# Mutating a nanobody against a MarR-type protein

The starting design is a 119-residue nanobody that sits against helices and loops of a MarR-type helix-turn-helix domain-containing protein from Bacteroidales. All structures and binding effects here are computed, and only experiments could confirm them.

Target sequence: MDGNQSEKVATLCRVRDLYRAIGEFADRFAARFGLTLDEGMLLCTLDRRGGQTSGELAAALGLLPSKTSKVIAAVEGRGLVARCVGQSDHRCMHFHLTQAGREALAAVKEADIGLPPALAAAVGLPGA

Starting nanobody: QVQLVESGGGLVQAGGSLRLSCAASGSISGILSMGWYRQAPGKQRELVAAIIGEGIIIYADSVKGRFTISRDNAKNTVYLQMNSLKPGDTAVYYCNLTLTRGGDSVSYWGQGTQVTVSS

In silico complex, binder last:
């Protein structure tokens, strides 16, 4: 077996291990914070960038518009995100964090979440 | 695969109290939130209270100080203690369980329980 084919197989095994580790992390994240990873990233994006349209959120998250709409609806339905807070303009298409959304994100920022070893190694963190 | 059963609704005089319960059964892993929503005739369903993750609790402004949400994790049951009830609290109250499945949120709803507050 040449070394190039052996490296391809090893790479595929590492990809599968990473996929499993990402799933473990997502489960820990969801249990701890009540958020999917996409929901957490959406809150983080709103915190960093302020009000955003659905299209801007889709671009920031790397998601199709339909998936982005579902993520927005999920966090909006739980009161973490709102449209045009304090605005009466029905044409406003911007989403903002609510106070509850800021509290949820603060919980994420304050937590010492450990990464599964395979994930920590892949993202280059020491000794994780 | 998930079933939610609400109980505790009914007719009560203004100023009275009710306690709602919602028991979840079935494949219940990956819980993101448990909560209560309500819908009055001709209105959209609105959030009343929710427990998110390990301890973030949200209340609608209209119920703060009067309603208390709690959860019994061993029984997968969420409760809503409703005190100082007002005629404006009249609605069908729905239990919601939101789970993660494949990285997405999936919501399950109960059948609803009627709460009627007479003046």

Residues are numbered sequentially along each chain, without an antibody numbering scheme. The binder's L32, in CDR1, rests on target A30, G34 and L35. In CDR2, I52 lies against target G34 and L80, while I56 and I58 meet target A104 and A100, respectively. Binder E54 holds target R32 through a backbone hydrogen bond and a salt bridge.

Framework residue Y37 hydrogen-bonds to the backbone of target G77. From CDR3, D104 forms a salt bridge with target K67, and S105 hydrogen-bonds to target E39. Each round makes a mutation in the best design so far, called the template.

## Round 1: G to D at position 53

Changing G to D at position 53 makes the modelled interface deteriorate sharply. This CDR2 glycine lies lightly against target A31 through G34, whereas aspartate grazes only A31 and R32. The nanobody shifts, and its Y37 moves from target G77 to R78. There may be too little room for a charged side chain, or the loop may need glycine's backbone freedom.

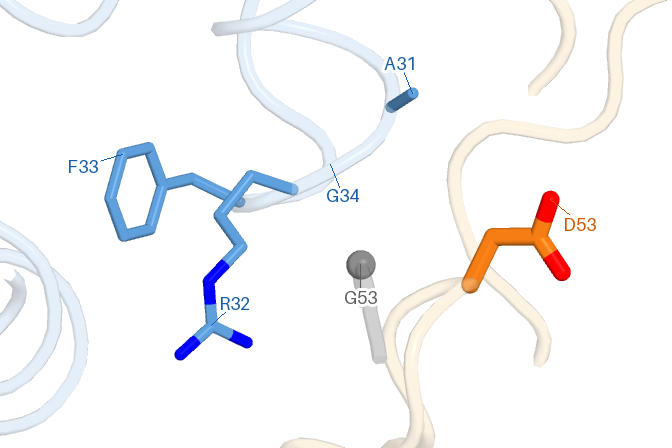
G to D at position 53 near target A31, R32, F33 and G34, with the old side chain gray, the new one orange and target residues blue. Throughout, dashed lines are the polar contacts of just the one model drawn; the discussion ignores those that don't recur across predictions.

## Round 2: I to K at position 58

With I to K at position 58, the modelled interface deteriorates badly. Lysine trades packing on target A100 for a salt bridge with target E103, and binder I52 loses its hold on target G34 and L80. An exposed charge pair apparently cannot replace that nonpolar packing.

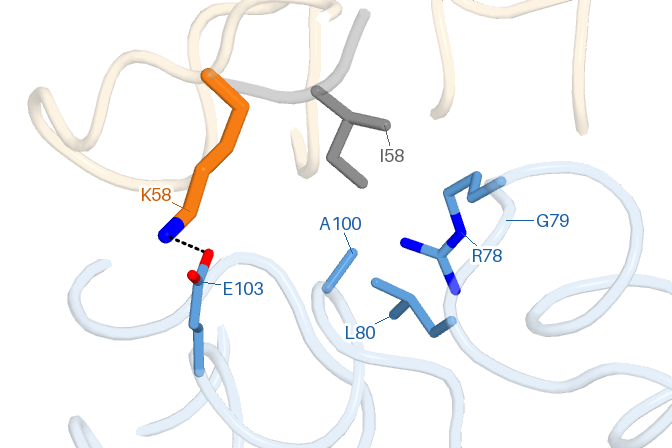
I to K at position 58, with target R78, G79, L80, A100 and E103.

## Round 3: S to R at position 33

The modelled interface deteriorates severely on changing S to R at position 33. The CDR1 serine just brushes target R78, while the arginine cannot be placed reliably. A long, positive side chain beside another arginine could suffer both crowding and repulsion.

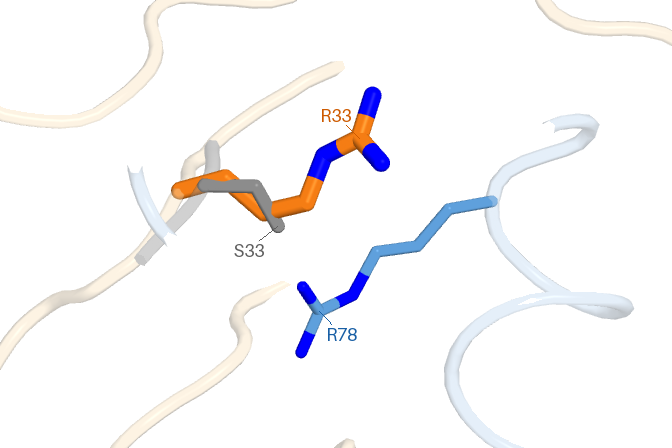
S to R at position 33, with target R78.

## Round 4: S to K at position 33

S to K at position 33 also brings a large deterioration of the modelled interface. Serine's light contact with target R78 gives way to an uncertain placement. Lysine, like arginine, is long and positive, so the same explanation may apply.

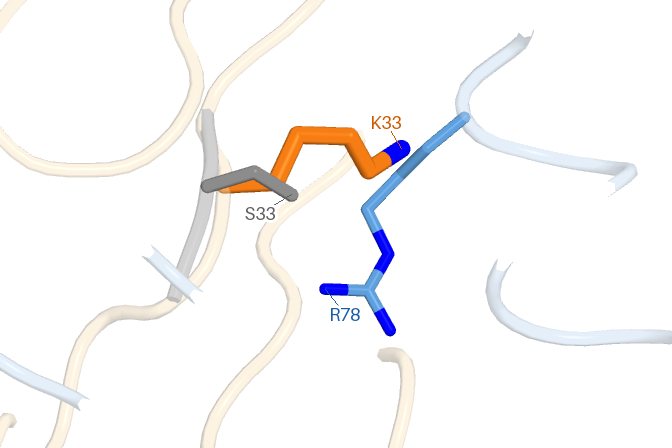
S to K at position 33, with target R78.

## Round 5: D to E at position 104

Changing D to E at position 104 leaves the modelled interface about the same. Glutamate keeps the salt bridge to target K67 and, being a carbon longer, also packs against it. The added contact brings no evident benefit, and the template keeps aspartate.

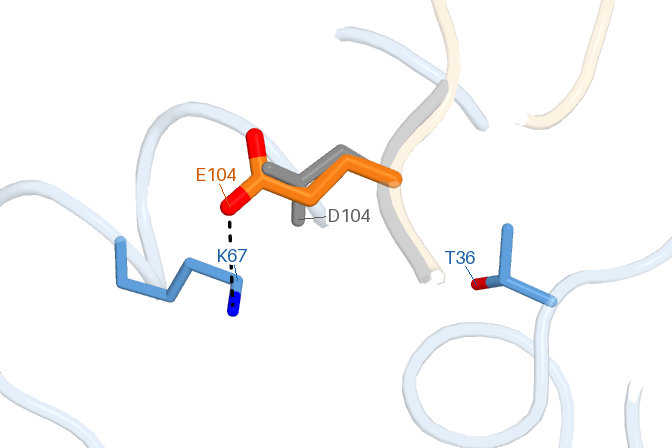
D to E at position 104, with target T36 and K67.

## Round 6: T to S at position 100

After T to S at position 100, the modelled interface holds steady. This CDR3 threonine only skims target A30 and T36, and serine still skims T36. The lost methyl group seems to contribute little, and the starting design remains the template.

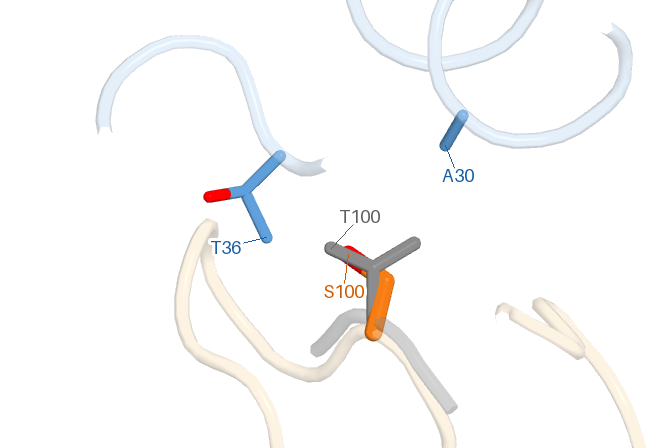
T to S at position 100, with target A30 and T36.

## Round 7: G to R at position 30

With G to R at position 30, the modelled interface improves. Glycine has no consistent target contact, but arginine reaches from CDR1 to lie on target A30 and A31, small nonpolar residues that suit its hydrocarbon stem.

Elsewhere, binder S33 gains a hydrogen bond to target R78, binder Y37 transfers its packing and hydrogen bond from target G77 to R78, and binder L32 leaves target L35. The gain could come from the new packing, this rearrangement or both. R30 joins the template.

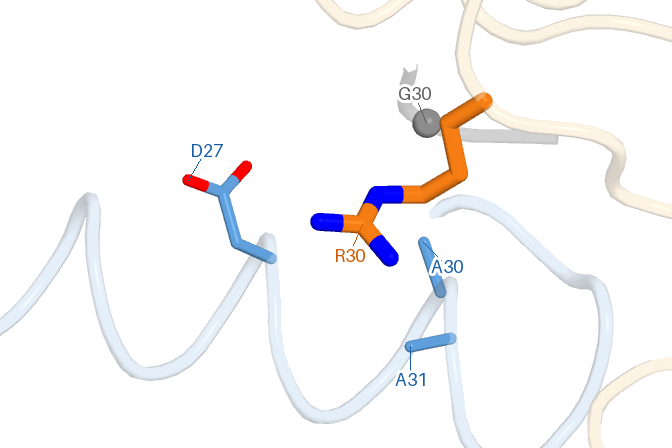
G to R at position 30, with target D27, A30 and A31.

## Round 8: S to N at position 105

Changing S to N at position 105 makes the modelled interface deteriorate steeply. Asparagine preserves serine's hydrogen bond to target E39, but binder S33 and Y37 lose theirs to target R78, with Y37 returning to target G77. Binder I58 also loses its packing on target E103. The larger amide may keep its partner only by displacing other parts of the nanobody.

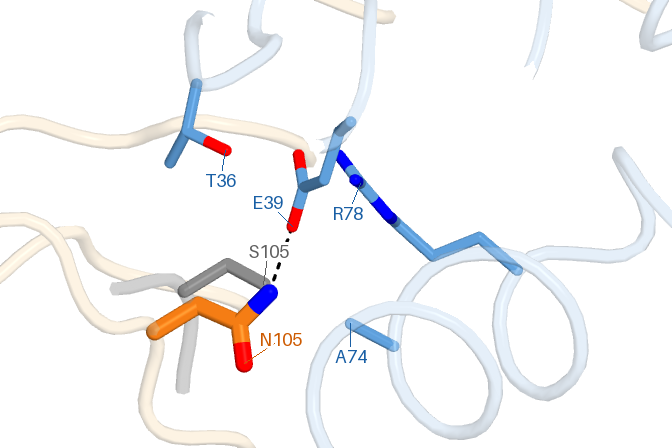
S to N at position 105, with target T36, E39, A74 and R78.

## Round 9: T to S at position 98

The modelled interface is essentially unchanged by T to S at position 98. Threonine packs against target R78, which serine hardly reaches. Binder R30 meanwhile gains a salt bridge to target D27, perhaps offsetting the loss. The template keeps T98.

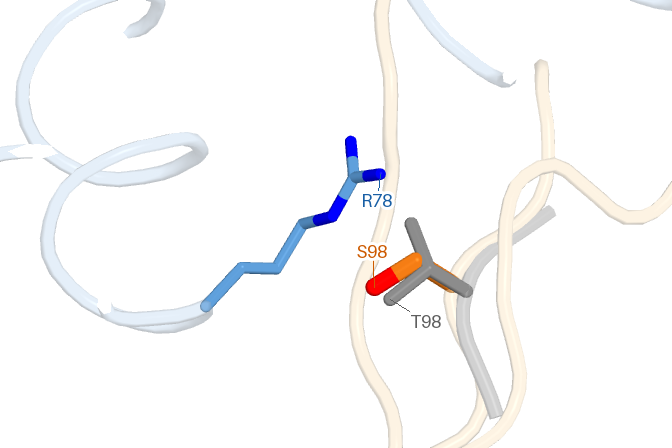
T to S at position 98, with target R78.

## Round 10: S to K at position 33

S to K at position 33, now in the template carrying R30, makes the modelled interface deteriorate drastically. Serine here hydrogen-bonds to target R78, whereas lysine finds no dependable placement. The change at binder position 30 evidently does not help this site accept a long, positive residue.

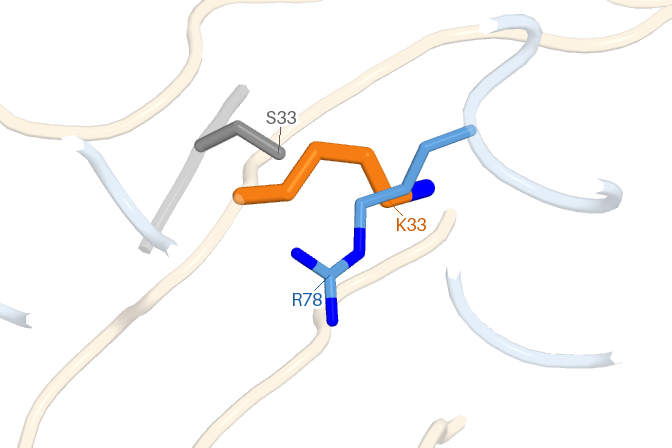
S to K at position 33, beside target R78.

## Round 11: Y to L at position 59

Y to L at position 59 makes little difference to the modelled interface. Tyrosine grazes target Q99 and E103, and leucine only E103. Binder I52 moves from target G34 to A104, while binder I58 loses target E103. The hydrogen bond from binder S33 to target R78 also disappears, suggesting that it is not essential by itself. Y59 stays in the template.

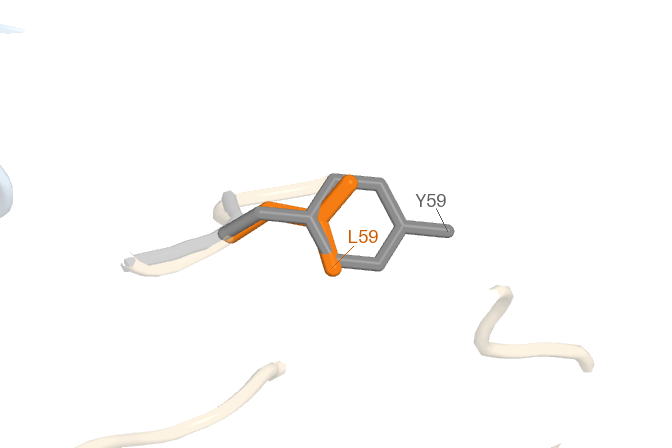
Y to L at position 59, with no target residue near enough to be drawn.

## Round 12: R to S at position 30

With R to S at position 30, the modelled interface deteriorates. Serine gives up arginine's packing on target A30 and A31 and merely brushes D27. Binder S33 and Y37 lose their hydrogen bonds to target R78, largely undoing the rearrangement of round 7. Reach appears to matter here, and the template keeps arginine.

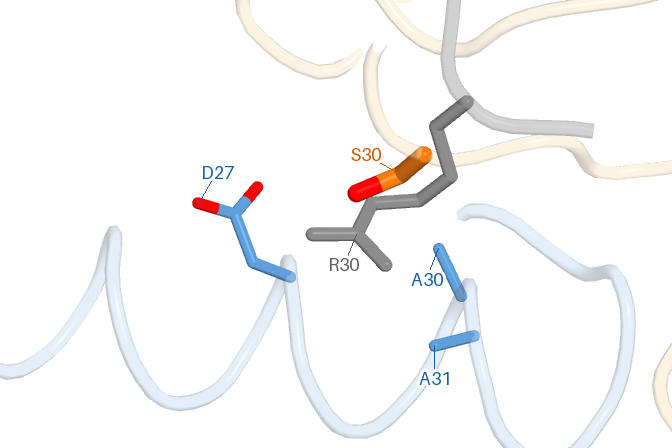
R to S at position 30, with target D27, A30 and A31.

## Round 13: T to Y at position 100

Changing T to Y at position 100 improves the modelled interface. Where threonine scarcely meets target T36, tyrosine packs against target D27, A30 and T36 and hydrogen-bonds to D27. Its ring probably spans a gap that neither threonine nor serine can fill, bringing a hydroxyl to the acidic residue.

Binder R30 loses contact with target A30, and binder I52 with target G34, but the balance is favorable. Y100 is carried forward.

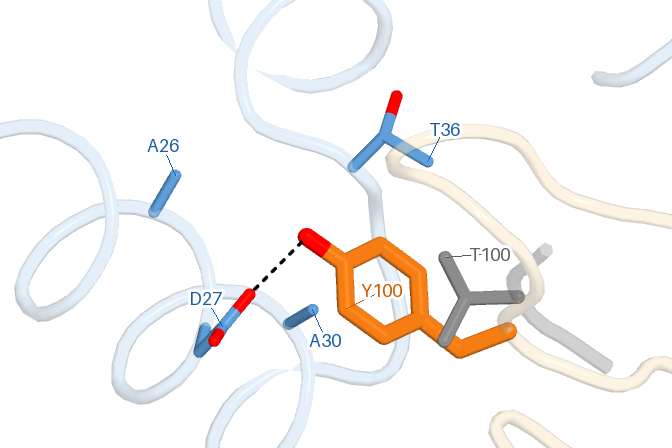
T to Y at position 100, with target A26, D27, A30 and T36.

## Round 14: I to F at position 52

The modelled interface improves with I to F at position 52. In this template, isoleucine packs against target A104, while phenylalanine instead covers the target's loop residues G34, L35 and L80. A flat, nonpolar ring can lie close to glycine and against leucines, which plausibly explains the gain. F52 enters the template.

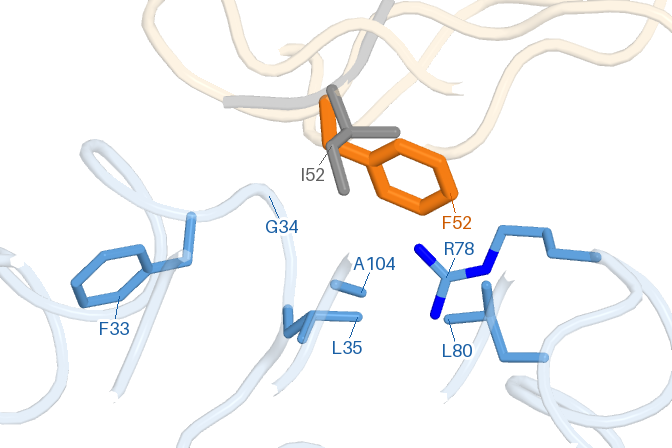
I to F at position 52, with target F33, G34, L35, R78, L80 and A104.

## Round 15: D to Y at position 104

After D to Y at position 104, the modelled interface stays about level. Aspartate's salt bridges to target K67 and K70 are replaced by tyrosine packing on K67. Either that packing compensates or the charge pairs contribute little. The template retains D104.

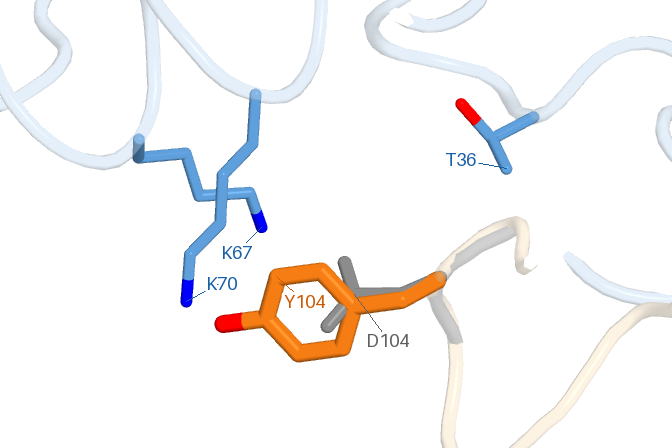
D to Y at position 104, with target T36, K67 and K70.

## Round 16: G to N at position 103

G to N at position 103 leaves the modelled interface much as it is. Glycine lightly touches target T36, and asparagine adds only glancing contacts with target A26, D27 and K67. Binder R30 slips off target A31. The mutation is not kept.

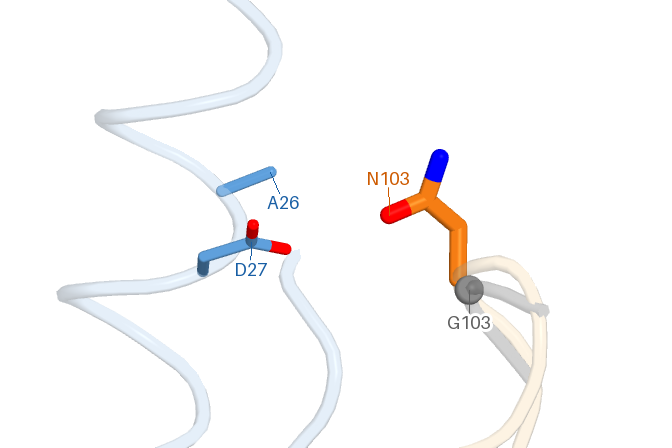
G to N at position 103, with target A26 and D27.

## Round 17: L to T at position 32

With L to T at position 32, the modelled interface shows no clear change. Threonine rests on target A30 and G34 as leucine does, so a smaller side chain seems sufficient. Binder F52 exchanges target L35 for R78, binder R30 exchanges target A31 for D27, and binder W109 gains packing on target G77. Leucine remains in the template.

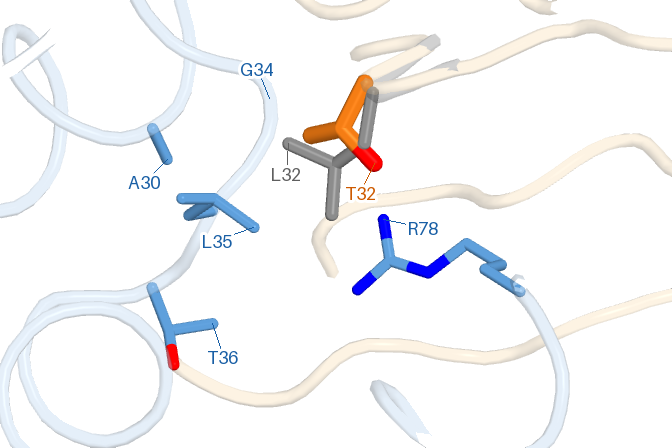
L to T at position 32, with target A30, G34, L35, T36 and R78.

## Round 18: G to T at position 103

The modelled interface holds steady with G to T at position 103. Threonine keeps glycine's faint contact with target T36 and just reaches K67. Binder R30 swaps its packing on target A31 for a salt bridge to D27, suggesting that either arrangement serves. The template keeps glycine.

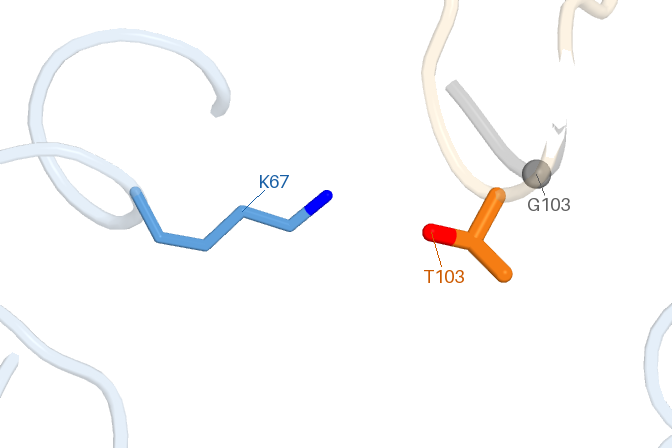
G to T at position 103, with target K67.

## The final design

The best design is the template from round 14, combining G to R at position 30, I to F at position 52 and T to Y at position 100. Its modelled interface improves greatly on the starting one and is predicted with confidence.

Final nanobody: QVQLVESGGGLVQAGGSLRLSCAASGSISRILSMGWYRQAPGKQRELVAAIFGEGIIIYADSVKGRFTISRDNAKNTVYLQMNSLKPGDTAVYYCNLTLYRGGDSVSYWGQGTQVTVSS

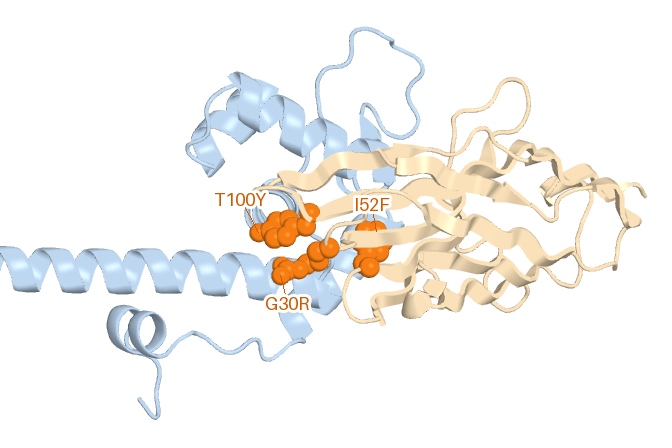
The whole final complex, with the target pale blue, the binder pale orange and the side chains that differ from the start as orange spheres.

## What this target wants from a binder

The predictions favor large side chains where there is room to reach the target: phenylalanine at binder position 52 against target G34, L35 and L80, tyrosine at 100 against target D27, A30 and T36, and arginine at 30 near target D27 and A31. Around them, binder Y37 holds target R78, binder E54 pairs with the backbone of target A31 and R32, and binder I56 and I58 supply nonpolar packing along the target helix from A100 to A107.

They also favor keeping small residues at binder positions 33, 53 and 105: serine beside target R78, glycine against target A31 through G34, and serine at target E39. Binder positions 32, 59, 98, 103 and 104 tolerate the substitutions tried, without gain. The changes predicted to be worth avoiding are long, positive residues at 33, aspartate at 53, lysine at 58, asparagine at 105 and a return to a small residue at 30.